The CPCC family cysteine-rich protein from Bacillales posed a mixed chemical problem. Its site combined aliphatic side chains, acidic and basic groups, and loop backbone, so a binder had to cover nonpolar surface while finding partners for polar atoms.

Target: MQRTQCPCCKCLTLEERGNDDICIVCDWEDDGQDDSYADKVYGGPNGEYSLSQARENFKAHGTMYNKLEYKPSAKEEEIKSLLINTYKKLDFDKYI

Starting minibinder, 91 residues: MSVEERLREVLDEAGRLIKELYGKLGREEVDGEFMRKERRMMELIEEAERLANRIDAEAYLPDFVRYVVYRIKAEKITGWMERILRRRAAQ

A model of the two together, with the target as the first chain:
Amino acid sequence: MQRTQCPCCKCLTLEERGNDDICIVCDWEDDGQDDSYADKVYGGPNGEYSLSQARENFKAHGTMYNKLEYKPSAKEEEIKSLLINTYKKLDFDKYI
Amino acid sequence: MSVEERLREVLDEAGRLIKELYGKLGREEVDGEFMRKERRMMELIEEAERLANRIDAEAYLPDFVRYVVYRIKAEKITGWMERILRRRAAQ
């Protein structure tokens, strides 16, 4: 099955766009948002984060959330590092 | 029963609650029964976390990833519920 990119982190973590799936890397729930409305806050499962804000947060500290709201376990952080390397756009097929 | 088998059982139950509560949130059906089920969902997620910390996550990567996804979904459900309740209290 081909994977597609999460709009927040660009990792190939989603089975298809717009299906409310969770990106395991950055925590974004893909409601189908893209660049066209990236600055809008829709509420719902992504709360008060726009896609643009989520992207900035991901670049800064690896999740859609601000630093104070992000509390992964140490094991989860370790596995997310592995998952980032697995789901990188250029390296995904290497692990299949 | 092994730890990973127990984890799967806990996640199966949590997943049923997650699906039910998510549907109700879209309709803003947040009542006492919703809140009781949300508390039960979070209890299951906390147990799943304890179990997930005991498995070899690389050997059982699908199980660990499932736990992480359900934890994220559950936290989004709780946050969404809280936003609805705050809005109602402000009216």
């Amino acid at each position: 099955m081909q994977r597609t990119q999460c709009p927040c982190c660009k990792c190939l973590t989603l089975e298809e766009r717009g299906n409310d799936d969770i990106c395991i890397v950055c925590d974004w729930e893909d409601d189908g948002q893209d660049d066209s409305y990236a600055d809008k806050v829709y509420g719902g499962p992504n709360g008060e984060y726009s896609l643009s804000q989520a992207r900035e947060n991901f670049k800064a500290h690896g999740t859609m959330y601000n630093k104070l709201e992000y509390k992964p376990s140490a094991k989860e952080e370790e596995i997310k590092s592995l998952l980032i390397n697995t789901y990188k756009k250029l390296d995904f097929d290497k692990y299949i | 029963m092994s730890v990973e088998e127990r984890l799967r059982e806990v996640l199966d139950e949590a997943g049923r609650l997650i699906k039910e509560l998510y549907g109700k949130l879209g309709r803003e059906e947040v009542d006492g029964e919703f809140m009781r089920k949300e508390r039960r969902m979070m209890e299951l997620i906390e147990e799943a976390e304890r179990l997930a910390n005991r498995i070899d996550a690389e050997a059982y990567l699908p199980d660990f990833v499932r736990y992480v996804v359900y934890r994220i979904k559950a936290e989004k459900i709780t946050g969404w519920m809280e936003r609805i309740l705050r809005r109602r209290a402000a009216q």

All structures and binding effects here, however plausible, were computed rather than measured. Each mutant was compared with the reference, the best design up to that point.

## Mutant 1: K76L/R83F

On binder helix 3, K76 lay against target I22, E29 and P45 and hydrogen-bonded to N46, Y65 and the backbone of D27 and P45. Binder R83 bonded to the target's G44 backbone. K76L/R83F was predicted to leave binding far weaker, and no reliable pose emerged. Neither replacement could donate those hydrogen bonds, a likely cause, though their effects were not separated.

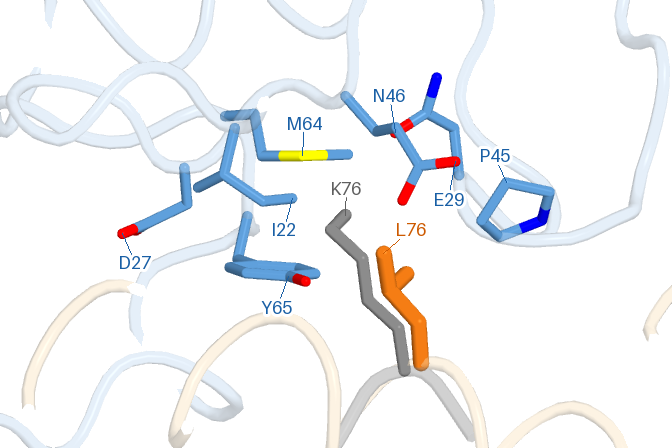
K76L laid onto the earlier pose, with the old side chain gray, the new one orange, and target residues including D27, N46 and Y65 blue. In every panel, a dashed line is a polar contact in that particular model; the text goes by what most predictions agree on, which may be fewer bonds.

## Mutant 2: E58D/K73L

Binder loop residue E58 sat near the like-charged target E78, while K73 in helix 3 touched target I22, bonded to D20's backbone and formed a salt bridge with E29. Against the reference, E58D/K73L was computed to be much weaker. It could not be placed confidently. Losing the lysine's polar contacts was a plausible but unisolated cause.

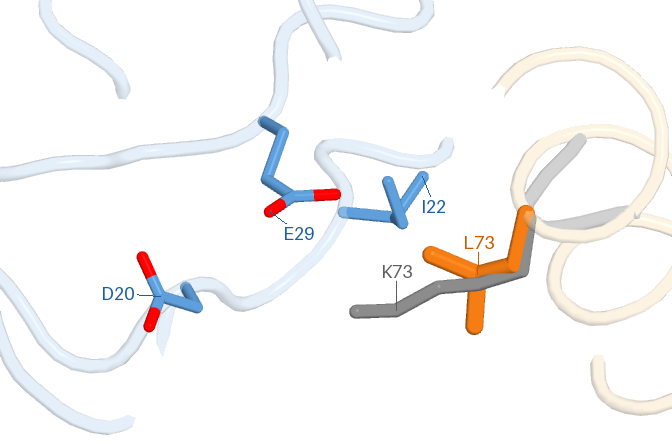
K73L laid onto the earlier pose, beside target D20, I22 and E29.

## Mutant 3: V68H

Binder V68, in helix 3, rested against target I24 and E76. Scoring V68H suggested essentially unchanged binding, so valine stayed. Histidine touched target Y70 and hydrogen-bonded to E76, perhaps offsetting the lost I24 contact and losses elsewhere.

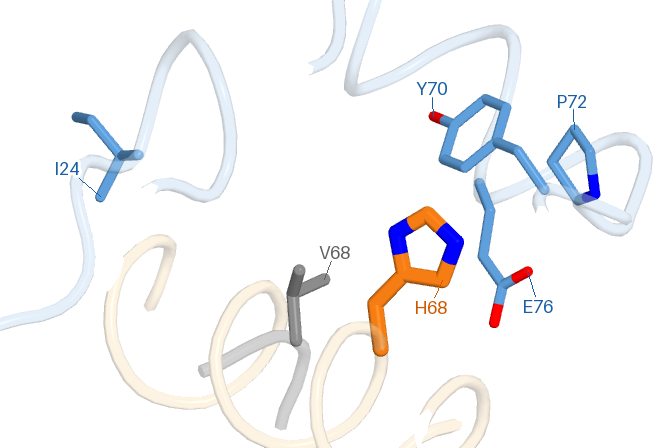
V68H with target I24, Y70 and E76.

## Mutant 4: F64V

Binder F64, also in helix 3, contacted target K75, E76 and I79. F64V was predicted to tighten binding and became the reference. Valine kept the K75 and I79 contacts, while binder E49 and Y67 reached target S73, and Y67 also met K75. The smaller side chain may have let its neighbors settle closer.

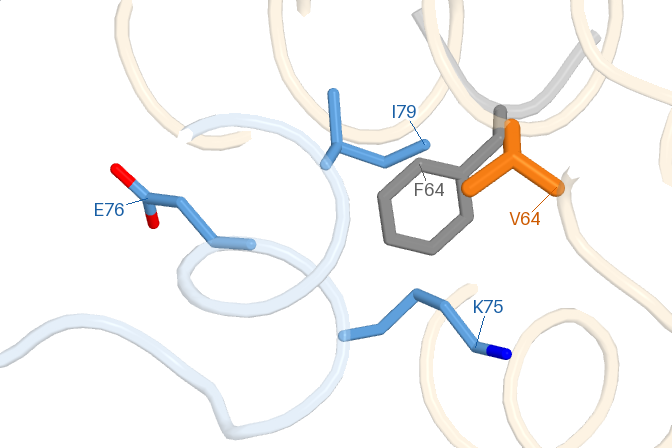
F64V with target K75, E76 and I79.

## Mutant 5: R66K

Binder R66, in helix 3, had no lasting contact with the target. Compared with the reference, R66K was modelled as weaker and was dropped. Lysine found no partner either. Binder E49 lost its contact with target S73, but the contacts gave no clear explanation.

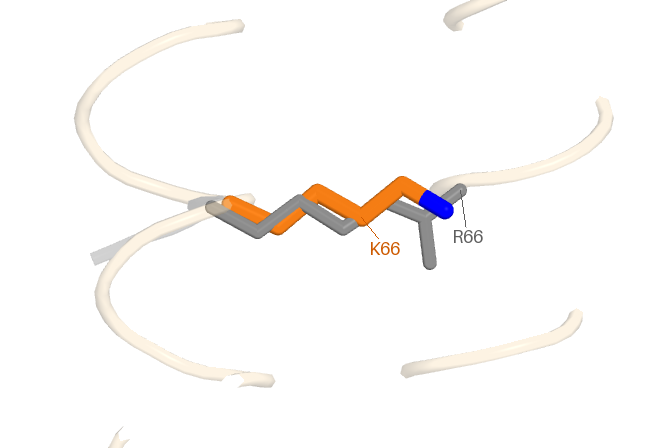
R66K, with no target residue close enough to draw.

## Mutant 6: L61F/V65W

Early in binder helix 3, L61 grazed target I79 and L82, and V65 touched target I24. Scoring L61F/V65W suggested far poorer binding. No dependable pose was found. Enlarging two side chains one turn apart may have crowded the interface, though neither could be blamed alone.

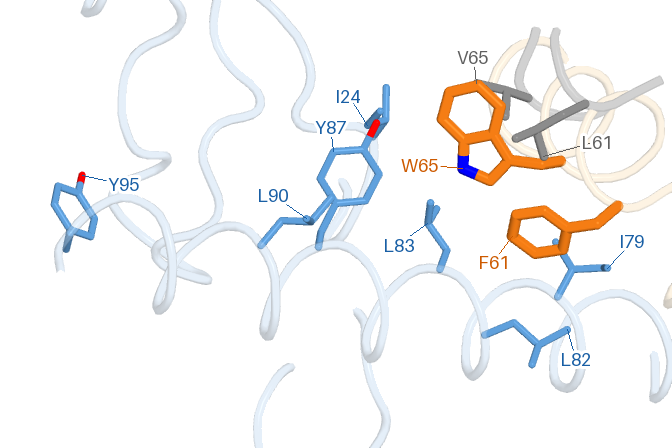
L61F/V65W with target I24, I79, L82 and L83.

## Mutant 7: R71M

In the reference, binder R71 on helix 3 formed a salt bridge with target E76, bonded to the target's K71 backbone and lay against its P72 and S73. R71M was predicted to loosen binding greatly. Methionine held no steady contact, and the binder shifted pose, suggesting that arginine's charge and hydrogen bonding had helped position the helix.

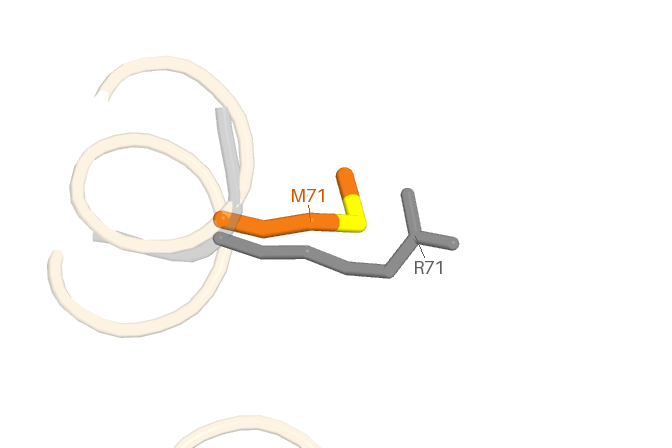
R71M, with the old binder laid onto the new pose and no target residue close enough to draw.

## Mutant 8: V65W/E75H

Binder V65 touched target I24, whereas E75, farther along helix 3, had no regular partner. Against the reference, V65W/E75H was computed to be stronger, and both mutations were carried forward. Tryptophan spanned target I24 and L83. Histidine met target Y65, E69 and Y70, hydrogen-bonding to E69.

Either wider nonpolar coverage or the new loop contacts could have helped. Since tryptophan was accommodated here, the L61F/V65W result probably reflected L61F or the pairing.

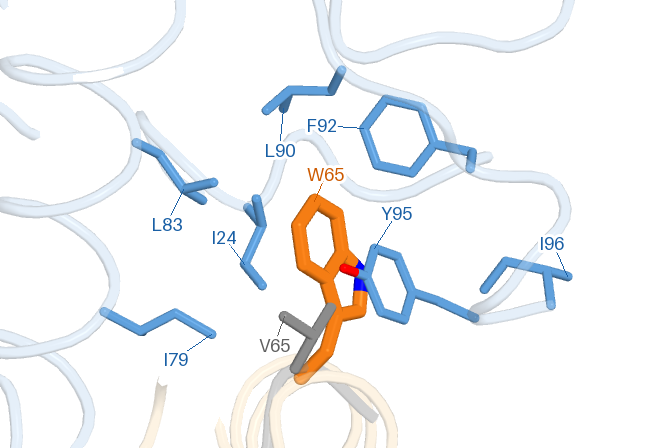
V65W with target I24, I79 and L83.

## Mutant 9: Y22R/K76H

Y22, on binder helix 1, hydrogen-bonded to target E29 and touched P45. Binder K76 bonded to target N46, Y65 and the D27 backbone. Scoring Y22R/K76H suggested much poorer binding. Arginine formed salt bridges with target D20 and E29, while histidine gained a bond to E29 but lost N46 and I22. Binder H75 also parted from target E69. The new charge pairs apparently could not offset the disturbed network.

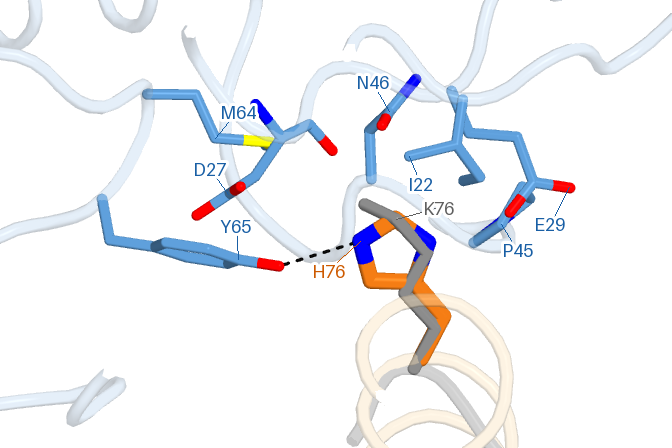
K76H with target D27, E29, N46 and Y65.

## Mutant 10: V64M/W65E

Binder V64 contacted target K75 and I79, and binder W65 covered target I24 and L83. V64M/W65E was predicted to bind more tightly and became the reference. Methionine retained I79, while glutamate retained L83 and hydrogen-bonded to target Y87. Binder L61 and Y67 gained contacts with target L82 and I79, respectively. A carboxylate suited to the tyrosine hydroxyl, repacking along the target helix, or both could explain the gain.

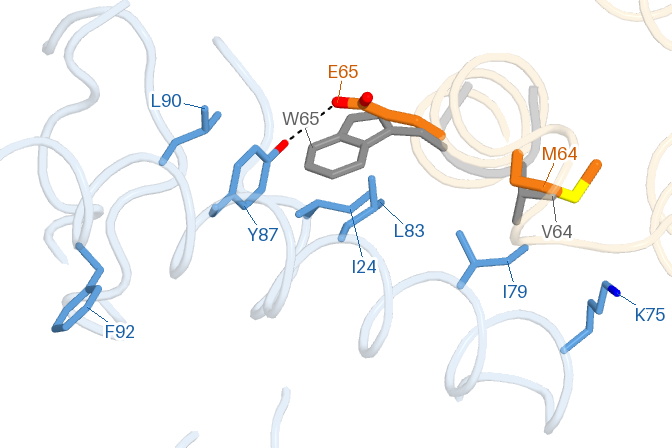
V64M/W65E with target I79, L83 and Y87.

## Mutant 11: E65V/H75P

Binder E65 engaged target L83 and Y87, and binder H75 engaged target Y65, E69 and Y70. Relative to the reference, E65V/H75P was modelled as far weaker. Its placement was uncertain. Both side chains lost their hydrogen-bonding groups, and proline, lacking a backbone NH, may also have distorted helix 3.

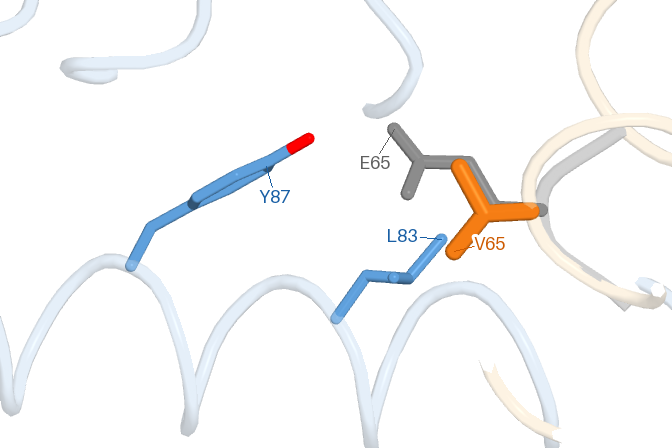
E65V laid onto the earlier pose, beside target L83 and Y87.

## Mutant 12: I72R

Binder I72, midway along helix 3, lay against target strand residues I22 and D27. Scoring I72R suggested poorer binding. Yet arginine kept both contacts, formed salt bridges with target D27 and E76, and bonded to Y70. Dehydrating and immobilizing a long charged side chain may have cost more than those bonds returned.

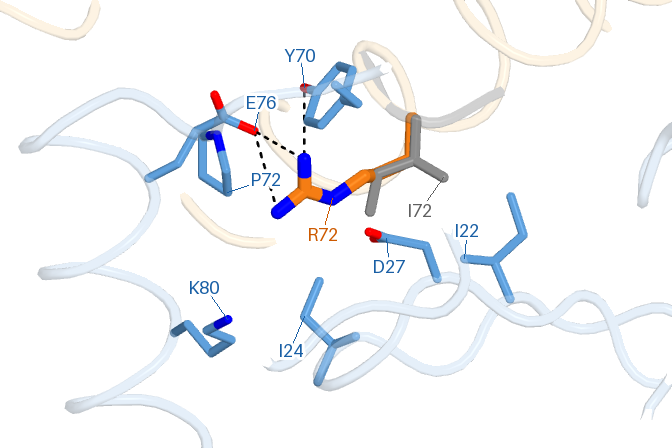
I72R with target I22, D27, Y70 and E76.

## Mutant 13: I72H/W80S

Binder I72 touched target I22 and D27, while W80, late in helix 3, covered target G44 and P45. I72H/W80S was predicted to bind far less tightly. Histidine bonded to target D27, E76 and K80 but left I22, and serine scarcely reached the loop. Lost packing at either position may have outweighed the added hydrogen bonds.

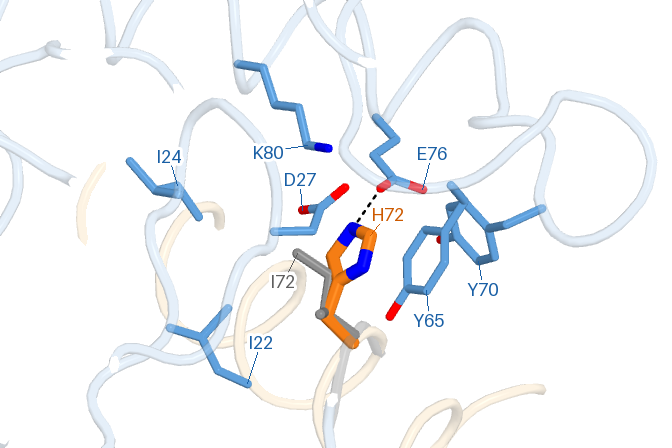
I72H with target I22, D27, E76 and K80.

## Mutant 14: N53D

N53, on binder helix 2, only brushed target K75. Against the reference, N53D was computed to be about equivalent and was not kept. Aspartate made equally marginal contact, probably too little to profit from the opposite charge.

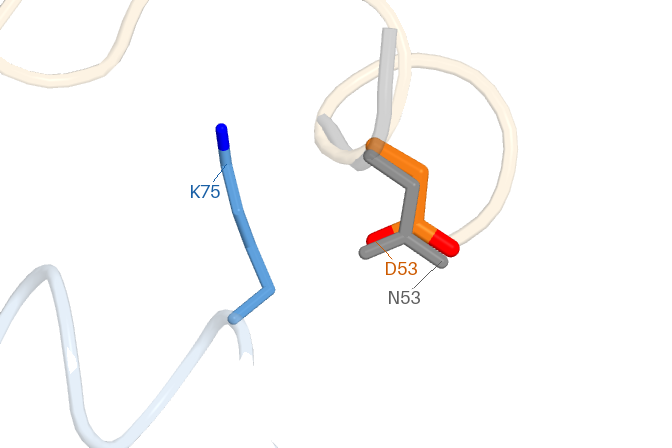
N53D with target K75.

## Mutant 15: Y22E/W80R

Binder Y22 hydrogen-bonded to target E29, and binder W80 rested on target G44 and P45. Scoring Y22E/W80R suggested roughly unchanged binding, so the reference stood. Glutamate sat near the like-charged E29, while arginine preserved the loop contacts. The tyrosine's bond seemed dispensable and arginine long enough to replace the ring, although opposing effects could have cancelled.

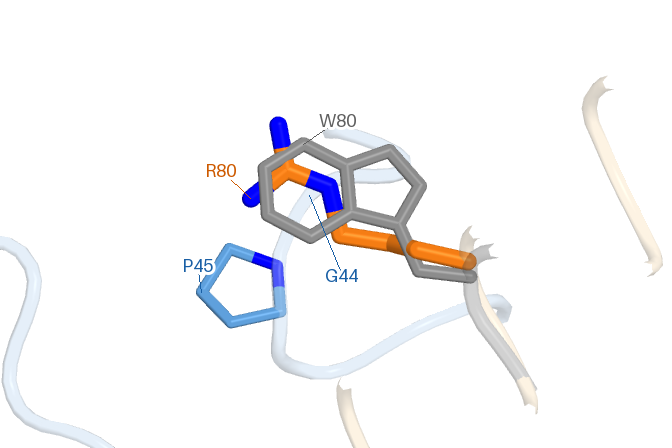
W80R with target G44 and P45.

## Mutant 16: I55W

Binder loop residue I55 hydrogen-bonded through its backbone to target K75. I55W was predicted to weaken binding. That bond survived, but binder A52 lost its own backbone bond to K75, and binder V68 left target I24. The bulky ring may have displaced nearby structure.

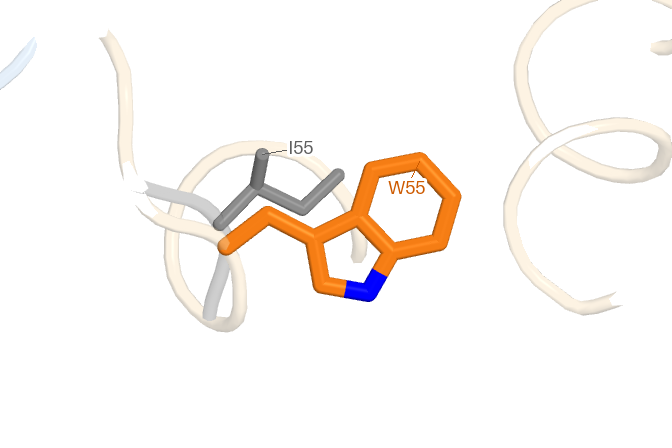
I55W, with no target residue close enough to draw.

## What this target wanted

The best design was mutant 10, which differed from the start by F64M/V65E/E75H. It was predicted to bind far better than the start, with a confidently modelled interface.

Final sequence: MSVEERLREVLDEAGRLIKELYGKLGREEVDGEFMRKERRMMELIEEAERLANRIDAEAYLPDMERYVVYRIKAHKITGWMERILRRRAAQ

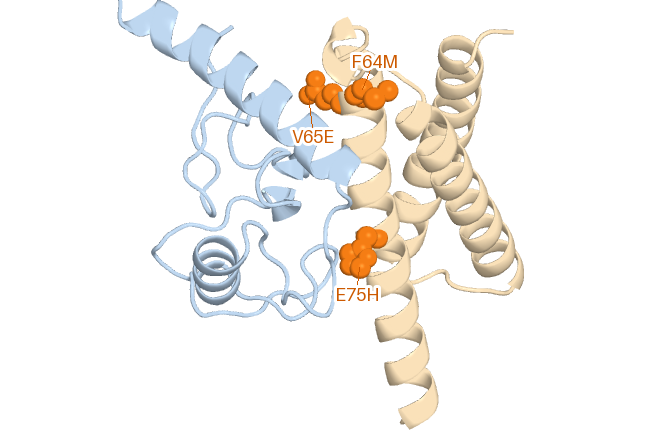
The final complex, with the target pale blue, the binder pale orange and side chains that differ from the start as orange spheres.

The predictions favored an interface carried by binder helix 3. Facing the target helix, they preferred valine over phenylalanine at binder position 64, and did best with M64 against target I79 together with E65 bonding to target Y87. In the middle, they favored binder R71 paired with target E76, and nonpolar I72 against target I22. Toward the target loops, they favored binder H75 beside E69 and Y70, binder K76 donating hydrogen bonds to N46, Y65 and the D27 backbone, and a side chain at binder position 80 long enough to cover G44 and P45. The evidence for binder positions 65, 75, 76 and 80 came only from paired mutations and was less direct.

The predictions disfavored nonpolar replacement of binder R71 and, within pairs, of K73, K76 and R83. They also argued against added bulk at position 55 and possibly 61, proline within helix 3, and trading isoleucine at 72 for extra polar bonds. Even the conservative R66K fared worse, so a residue without target contacts was not necessarily free to change.